# Minibinder substitutions against a DUF1737 protein

The target is a DUF1737 domain-containing protein from Paracoccus onubensis.

Target sequence: MSRIYRLLTEDDTSAFCHKVSAALARGWQLHGSPSISFDAGRGVMRCAQAVTKEIEAEYHPEMKLGQQ

Starting binder sequence: SESESEFDEEVLQALKNALRALLSGGDEDAEEQIIEIFADLGGNAAELKAFLDVVQLVASSGDPDVKIEVDDDGDPLLAVFAALFEEIIKEKS

Predicted structure:
Amino acid sequence: MSRIYRLLTEDDTSAFCHKVSAALARGWQLHGSPSISFDAGRGVMRCAQAVTKEIEAEYHPEMKLGQQ
Amino acid sequence: SESESEFDEEVLQALKNALRALLSGGDEDAEEQIIEIFADLGGNAAELKAFLDVVQLVASSGDPDVKIEVDDDGDPLLAVFAALFEEIIKEKS
Repeated sequence: MSRIYRLLTEDDTSAFCHKVSAALARGWQLHGSPSISFDAGRGVMRCAQAVTKEIEAEYHPEMKLGQQ
Repeated sequence: SESESEFDEEVLQALKNALRALLSGGDEDAEEQIIEIFADLGGNAAELKAFLDVVQLVASSGDPDVKIEVDDDGDPLLAVFAALFEEIIKEKS
């Protein structure tokens, strides 16, 4: 079994909730709590959430890593 | 500012040392050092927090093979920090 990590980032809008929900639907698990901070350069609040996923170590040369 | 050379050698070494210390779990000041370096470089605090959550998980689990995906719209410094952390993990493997 291998573990991969992703740092989800998005503006503090419904888009962040959709990004998190889509990751959960693909088998990612939340790690830690979401964070929010103002980004003066963009003029918006930014959200971030760490997620992790265990992938099966079975050899499938036709599979791309980013599709798991 | 200079030609977007983001790290001088002293800052890069300090960051690497702090990441190694955080991974080893022996220096409670290491996290503050990383936060300070990231903020001094102009990074977004929320994105760093997510990265540090991953670092903490890796340190507690002992995962020897770490791949970290950073979203395209994320802070460019986050991708740099993630790559340095992955490099440090390979050193210890």

Every structure and binding outcome described here comes from computation, not from experiment.

## Helix 3 and the D73 loop

The binder substitution A50R underperforms the starting design by a wide margin in silico. The original alanine, on helix 3, lies against target strand residues A48, Q49 and A50, whereas the mutant cannot be placed reliably on the target. A long, charged side chain probably has no room here.

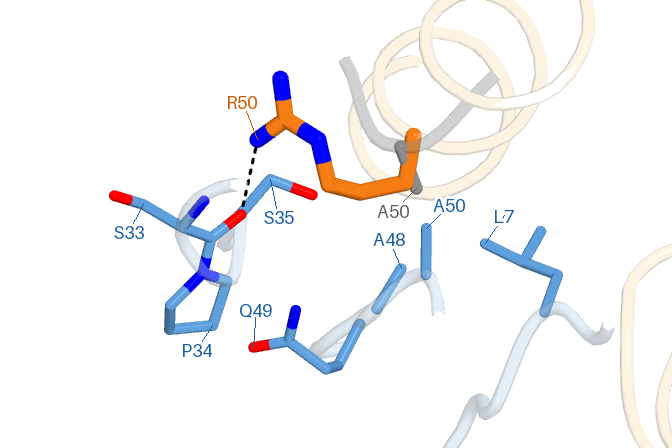
A50R, with the old side chain in gray, the new one in orange and target residues, including A48, Q49 and A50, in blue. Each close-up shows one of several predicted models, with close polar atoms joined by dashes; only those that persist from model to model count as bonds in the text.

A46R with D73Y is strongly disfavored by the calculation. Binder A46, on helix 3, rests on target S35, I36 and S37. In a binder loop, D73 forms salt bridges with target K19 and R46 and hydrogen bonds to T9. The mutant has no dependable pose, which could reflect crowding by arginine, the missing negative charge, or both.

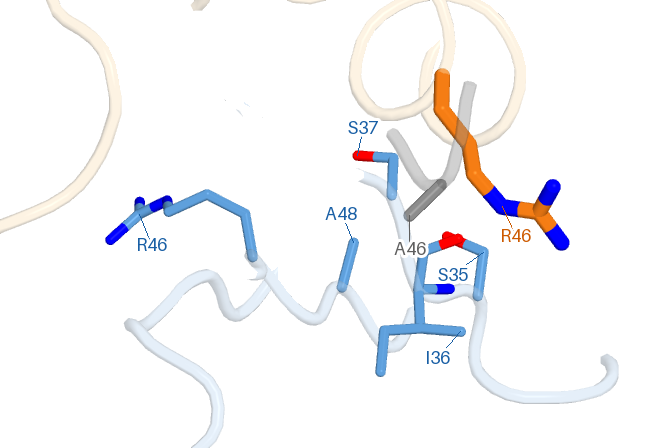
A46R beside target S35, I36 and S37.

V54G is a much poorer predicted binder. The helix 3 valine contacts target Y5, and without it the model finds no convincing complex. Glycine removes that hydrophobic surface and may also loosen the helix.

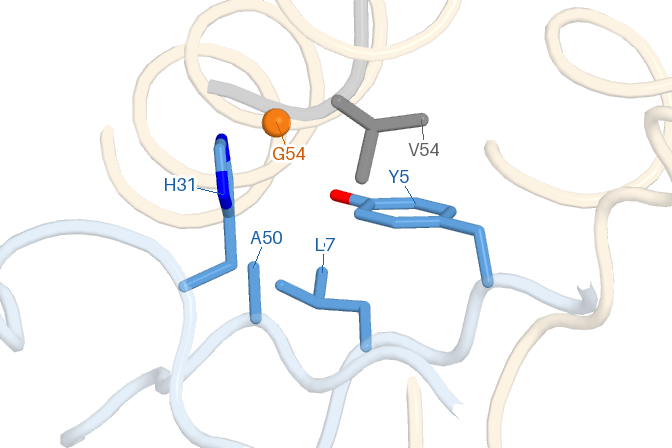
V54G near target Y5, L7 and H31.

Combining I68Y and D73I is predicted to be very harmful. I68, on the binder's strand, normally meets target L7. Tyrosine adds bulk there, while isoleucine at 73 offers the target's basic residues no counter-charge. The binding mode becomes uncertain, and the two effects cannot be separated.

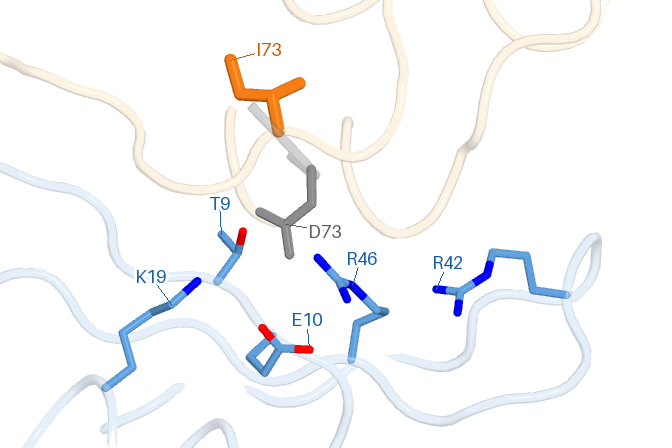
D73I with target T9, K19, R42 and R46.

The calculation heavily disfavors E47R with D73E. Binder E47, on helix 3, touches target T9 and pairs with R46, so arginine would put two positive charges together. Glutamate at 73 keeps the charge but lengthens the side chain. With no trustworthy pose, neither explanation can be confirmed.

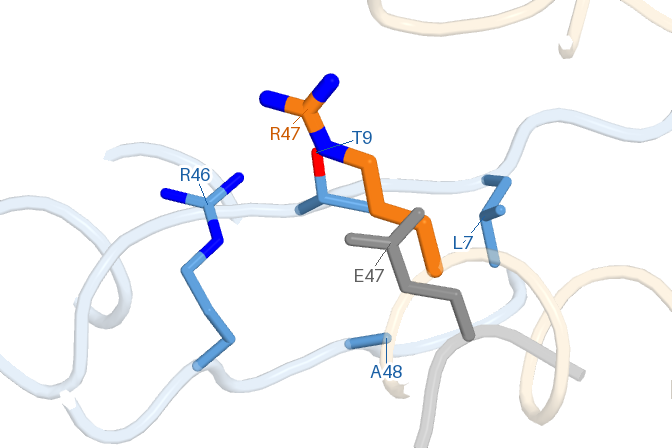
E47R near target T9 and R46.

## The hydrophobic patch and the strand pairing

I68L underperforms in silico. Leucine keeps the contact with target L7 and also reaches Y5, so no lost contact explains the result. Isoleucine's β-branched shape may better suit this strand, whose adjoining backbone at binder 67 and 69 hydrogen bonds to the target's Y5–L7 strand.

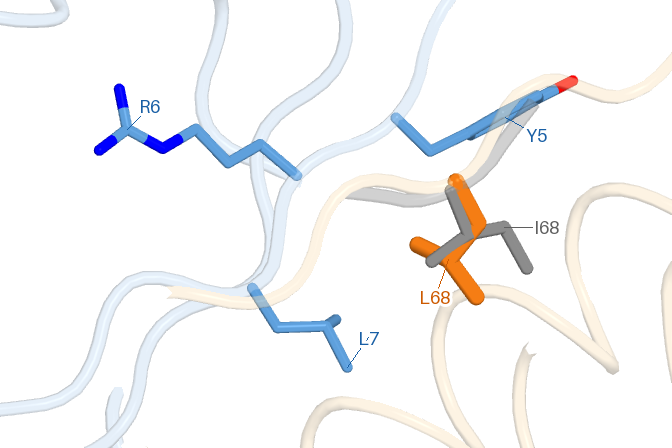
I68L alongside target Y5, R6 and L7.

F51V plus L78W makes a far poorer predicted binder. F51 on binder helix 3 and L78 on helix 4 both bear on target L7, and the mutant has no well-defined placement. Shrinking one side chain while enlarging the other presumably spoils the fit, although both remain hydrophobic.

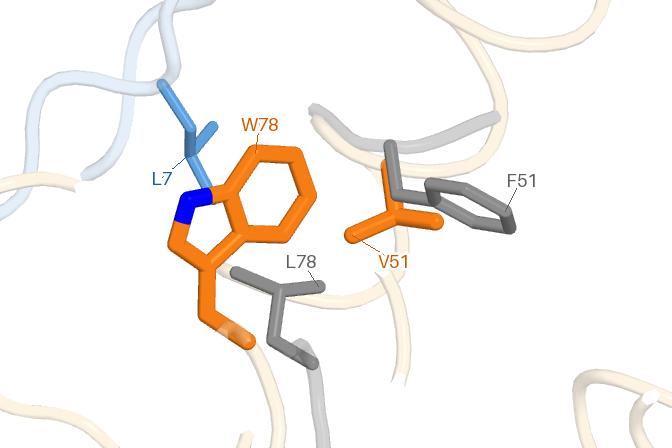
L78W and F51V around target L7.

V58T with D71M underperforms badly in silico. On helix 3, threonine only grazes target Y5, which valine contacted fully. Binder loop residue D71 loses its salt bridges to target R6 and K19 and its hydrogen bond to the T9 backbone, and methionine merely lies against R6, L8 and K19. Binder E69 picks up a salt bridge to R6, apparently too little to compensate.

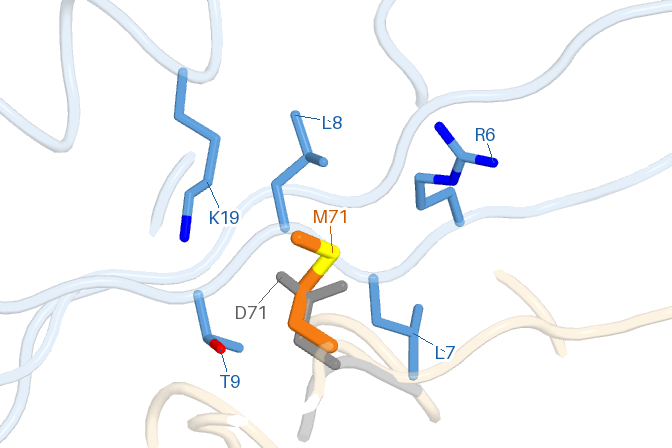
D71M among target R6, L8, T9 and K19.

## Flanking loops and the helix 3 face

D65N is favored by the calculation and becomes the incumbent. Aspartate and asparagine alike only brush target R3 from this binder loop, so the contacts do not explain the gain. Removing one charge from a very acidic binder might play a part.

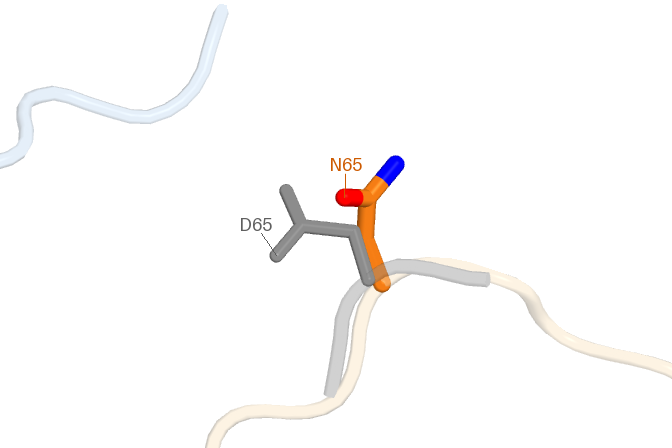
D65N in its binder loop, with no target residue near enough to be drawn.

Together, A50V and I68L fall far below the incumbent in silico. Valine adds target A50 to the A48 and Q49 contacts, and leucine again spans Y5 and L7. Binder N65 and K67 gain backbone hydrogen bonds to target R3, and E69 gains a salt bridge to R6, but D63 loses its hydrogen bond to Y5. The added contacts may signal a shifted fit more than a better one.

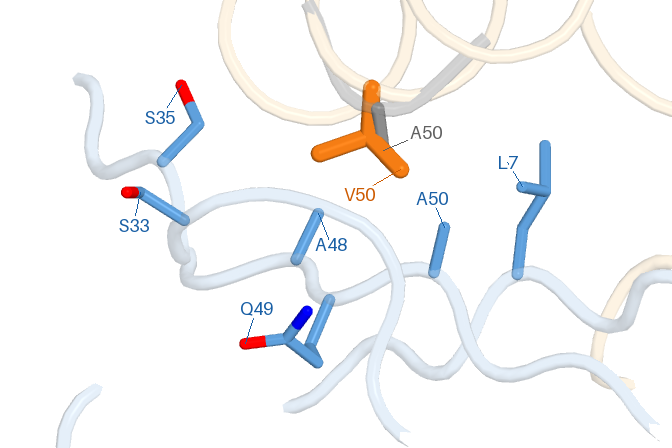
A50V facing target A48, Q49 and A50.

N44V with K67F outperforms the incumbent in silico, and both substitutions are carried forward. In the loop before helix 3, valine keeps asparagine's contact with target R46 and adds D39, while the backbones of binder A45 and A46 gain hydrogen bonds to target S37. Position 67 retains its backbone bond to Y5. Better seating of the start of the helix is plausible, but neither substitution is tested alone.

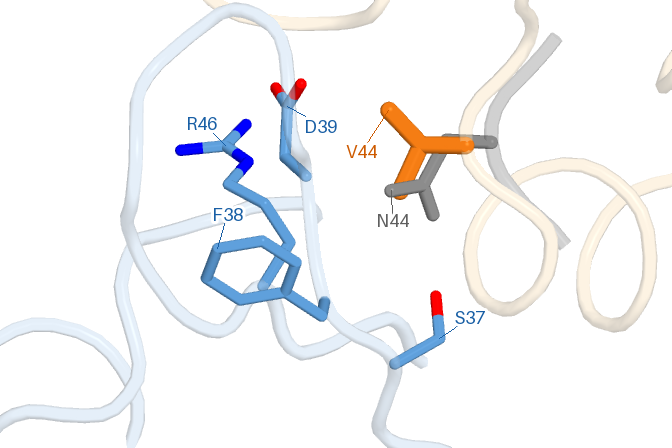
N44V near target S37, D39 and R46.

On its own, A50V is predicted to be harmful. Valine contacts target L7 and A48 instead of A48 and Q49. Binder N65 and F67 gain backbone bonds to target R3, while the D63 bond to Y5 is again lost, as is the packing of E69 on R6. Taken with A50R, this suggests a space sized for alanine.

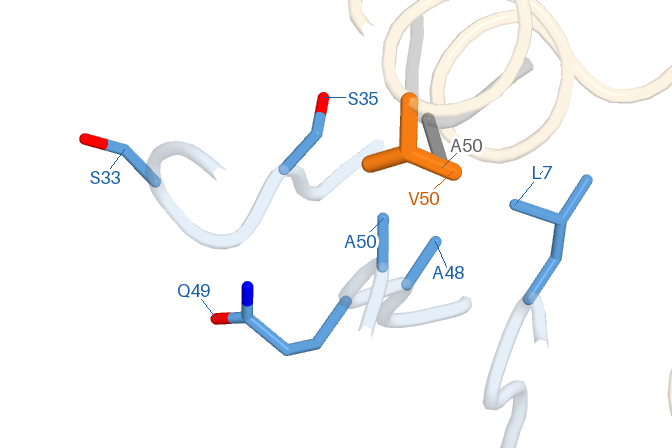
A50V with target L7, A48 and Q49.

E47Q with S61E is strongly disfavored by the calculation. Glutamine still touches target T9 but gives up the R46 salt bridge, while glutamate at the far end of helix 3 forms one with target R3, which serine hardly reached. Binder F67 and D71 gain contacts along the target's I4–L8 strand, but A50, L57 and E69 lose theirs with target Q49, Y5 and R6, respectively. The new ion pair may come at the cost of central packing.

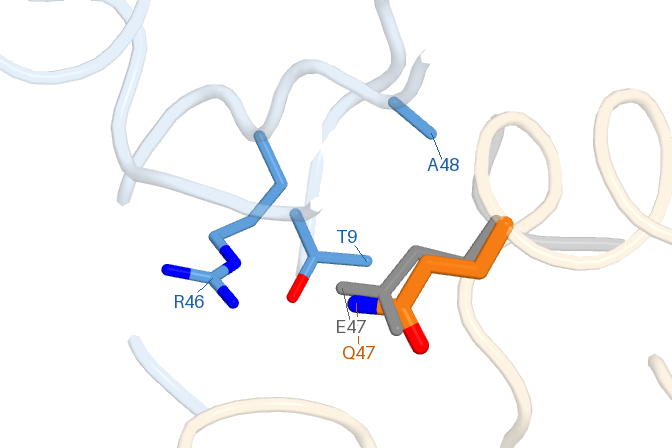
E47Q near target T9, R46 and A48.

E47G is predicted to be harmless, ranking about level with the incumbent, which stays. Glycine abandons target T9 and R46 and only skims A48. Binder V70 gains a contact with target L7, while A46, A50 and D73 each lose one. The E47 salt bridge therefore seems dispensable, and its loss alone is unlikely to explain the earlier double mutants at this position.

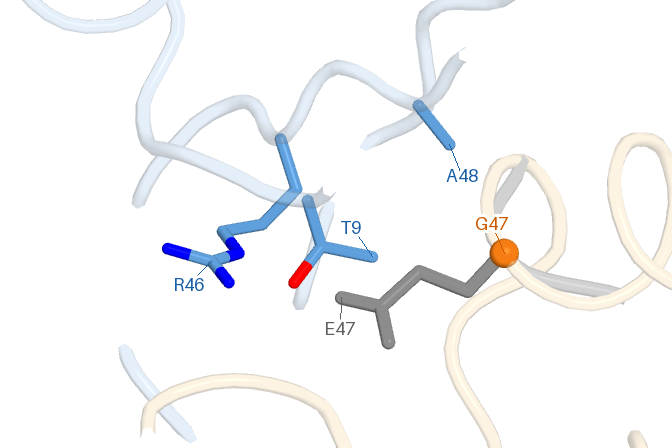
E47G with target T9, R46 and A48.

A46I with F67S is a much poorer predicted binder. Binder A46 sits close enough to target S35–S37 to make backbone hydrogen bonds, and isoleucine may force the helix away. Position 67 bonds to target Y5 through its backbone, which serine could in principle still do. No reliable complex emerges to settle the cause.

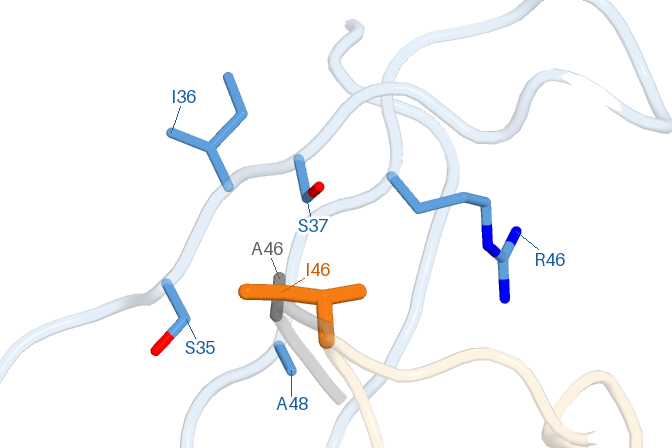
A46I beside target S35, I36 and S37.

## The surfaces around target T9 and L7

A46I paired with D73N also underperforms severely in silico. Asparagine resembles aspartate in shape but cannot form the salt bridges to target K19 and R46. The pose is again unresolved, and because A46I is shared with the previous mutant, the result says little about D73N alone.

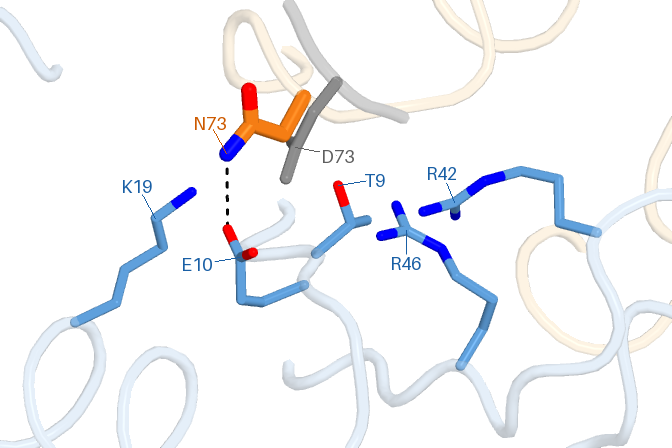
D73N among target T9, K19, R42 and R46.

The calculation favors G74A with K90R, and this mutant takes over as the incumbent. In the binder loop, glycine made only glancing contact with target T9, R42 and R46, whereas alanine's methyl group settles against T9. Position 90, on helix 4, has no lasting target contact with either side chain, and D71 loses some packing against target K19. The new methyl is the more visible explanation, though it is not isolated.

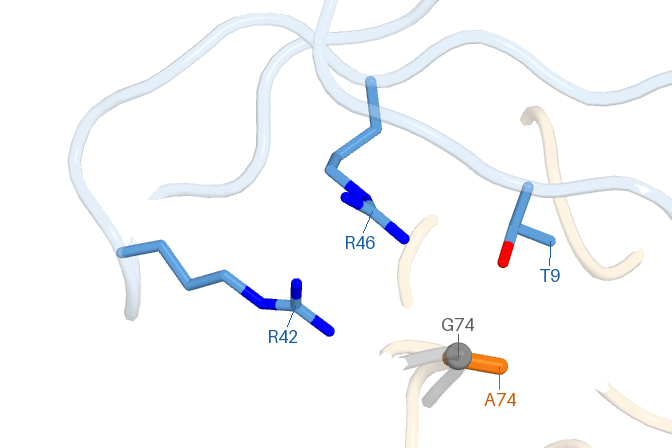
G74A near target T9, R42 and R46.

F51W is predicted to be very harmful. Tryptophan still meets target L7, but binder I68 loses L7, A74 loses T9, and D63 loses its hydrogen bond to Y5. The larger ring probably displaces its neighbors across the interface.

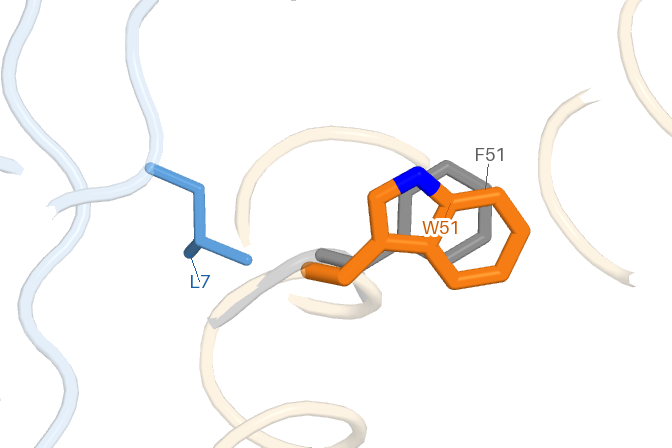
F51W against target L7.

## The resulting design

The best design carries N44V, D65N, K67F, G74A and K90R. It is a far better predicted binder than the start, with a confidently modelled interface.

Final binder sequence: SESESEFDEEVLQALKNALRALLSGGDEDAEEQIIEIFADLGGVAAELKAFLDVVQLVASSGDPNVFIEVDDDADPLLAVFAALFEEIIREKS

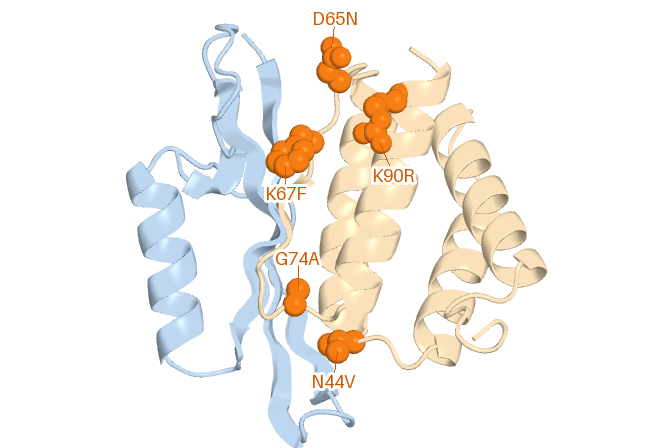
The whole final complex, with the target in pale blue, the binder in pale orange and side chains that differ from the start as orange spheres.

## What the target wants

The predictions favor a closely fitted hydrophobic center. Binder F51, I68 and L78 surround target L7, while V54, L57, V58 and V66 cover Y5. Glycine at 54, tryptophan at 51 and even leucine at 68 are disfavored. The backbone at binder 67 and 69 pairs with the target strand, and the D63 hydrogen bond to Y5 disappears in several poorer mutants.

Where helix 3 crosses the target's sheet, the calculations prefer alanine at binder 50 and probably at 46, although 46 is changed only in pairs. Larger side chains are best avoided at both.

Aspartates at binder 71 and 73 suit the target's basic R6, K19 and R46. Every mutant replacing either is a much poorer predicted binder, though each carries a second substitution. The E47 salt bridge appears optional, and extra contacts with target R3 accompany no predicted gain.

The favored changes lie away from the center: N65, V44 with F67, and A74 with R90. They leave the central packing, strand pairing and aspartate salt bridges in place.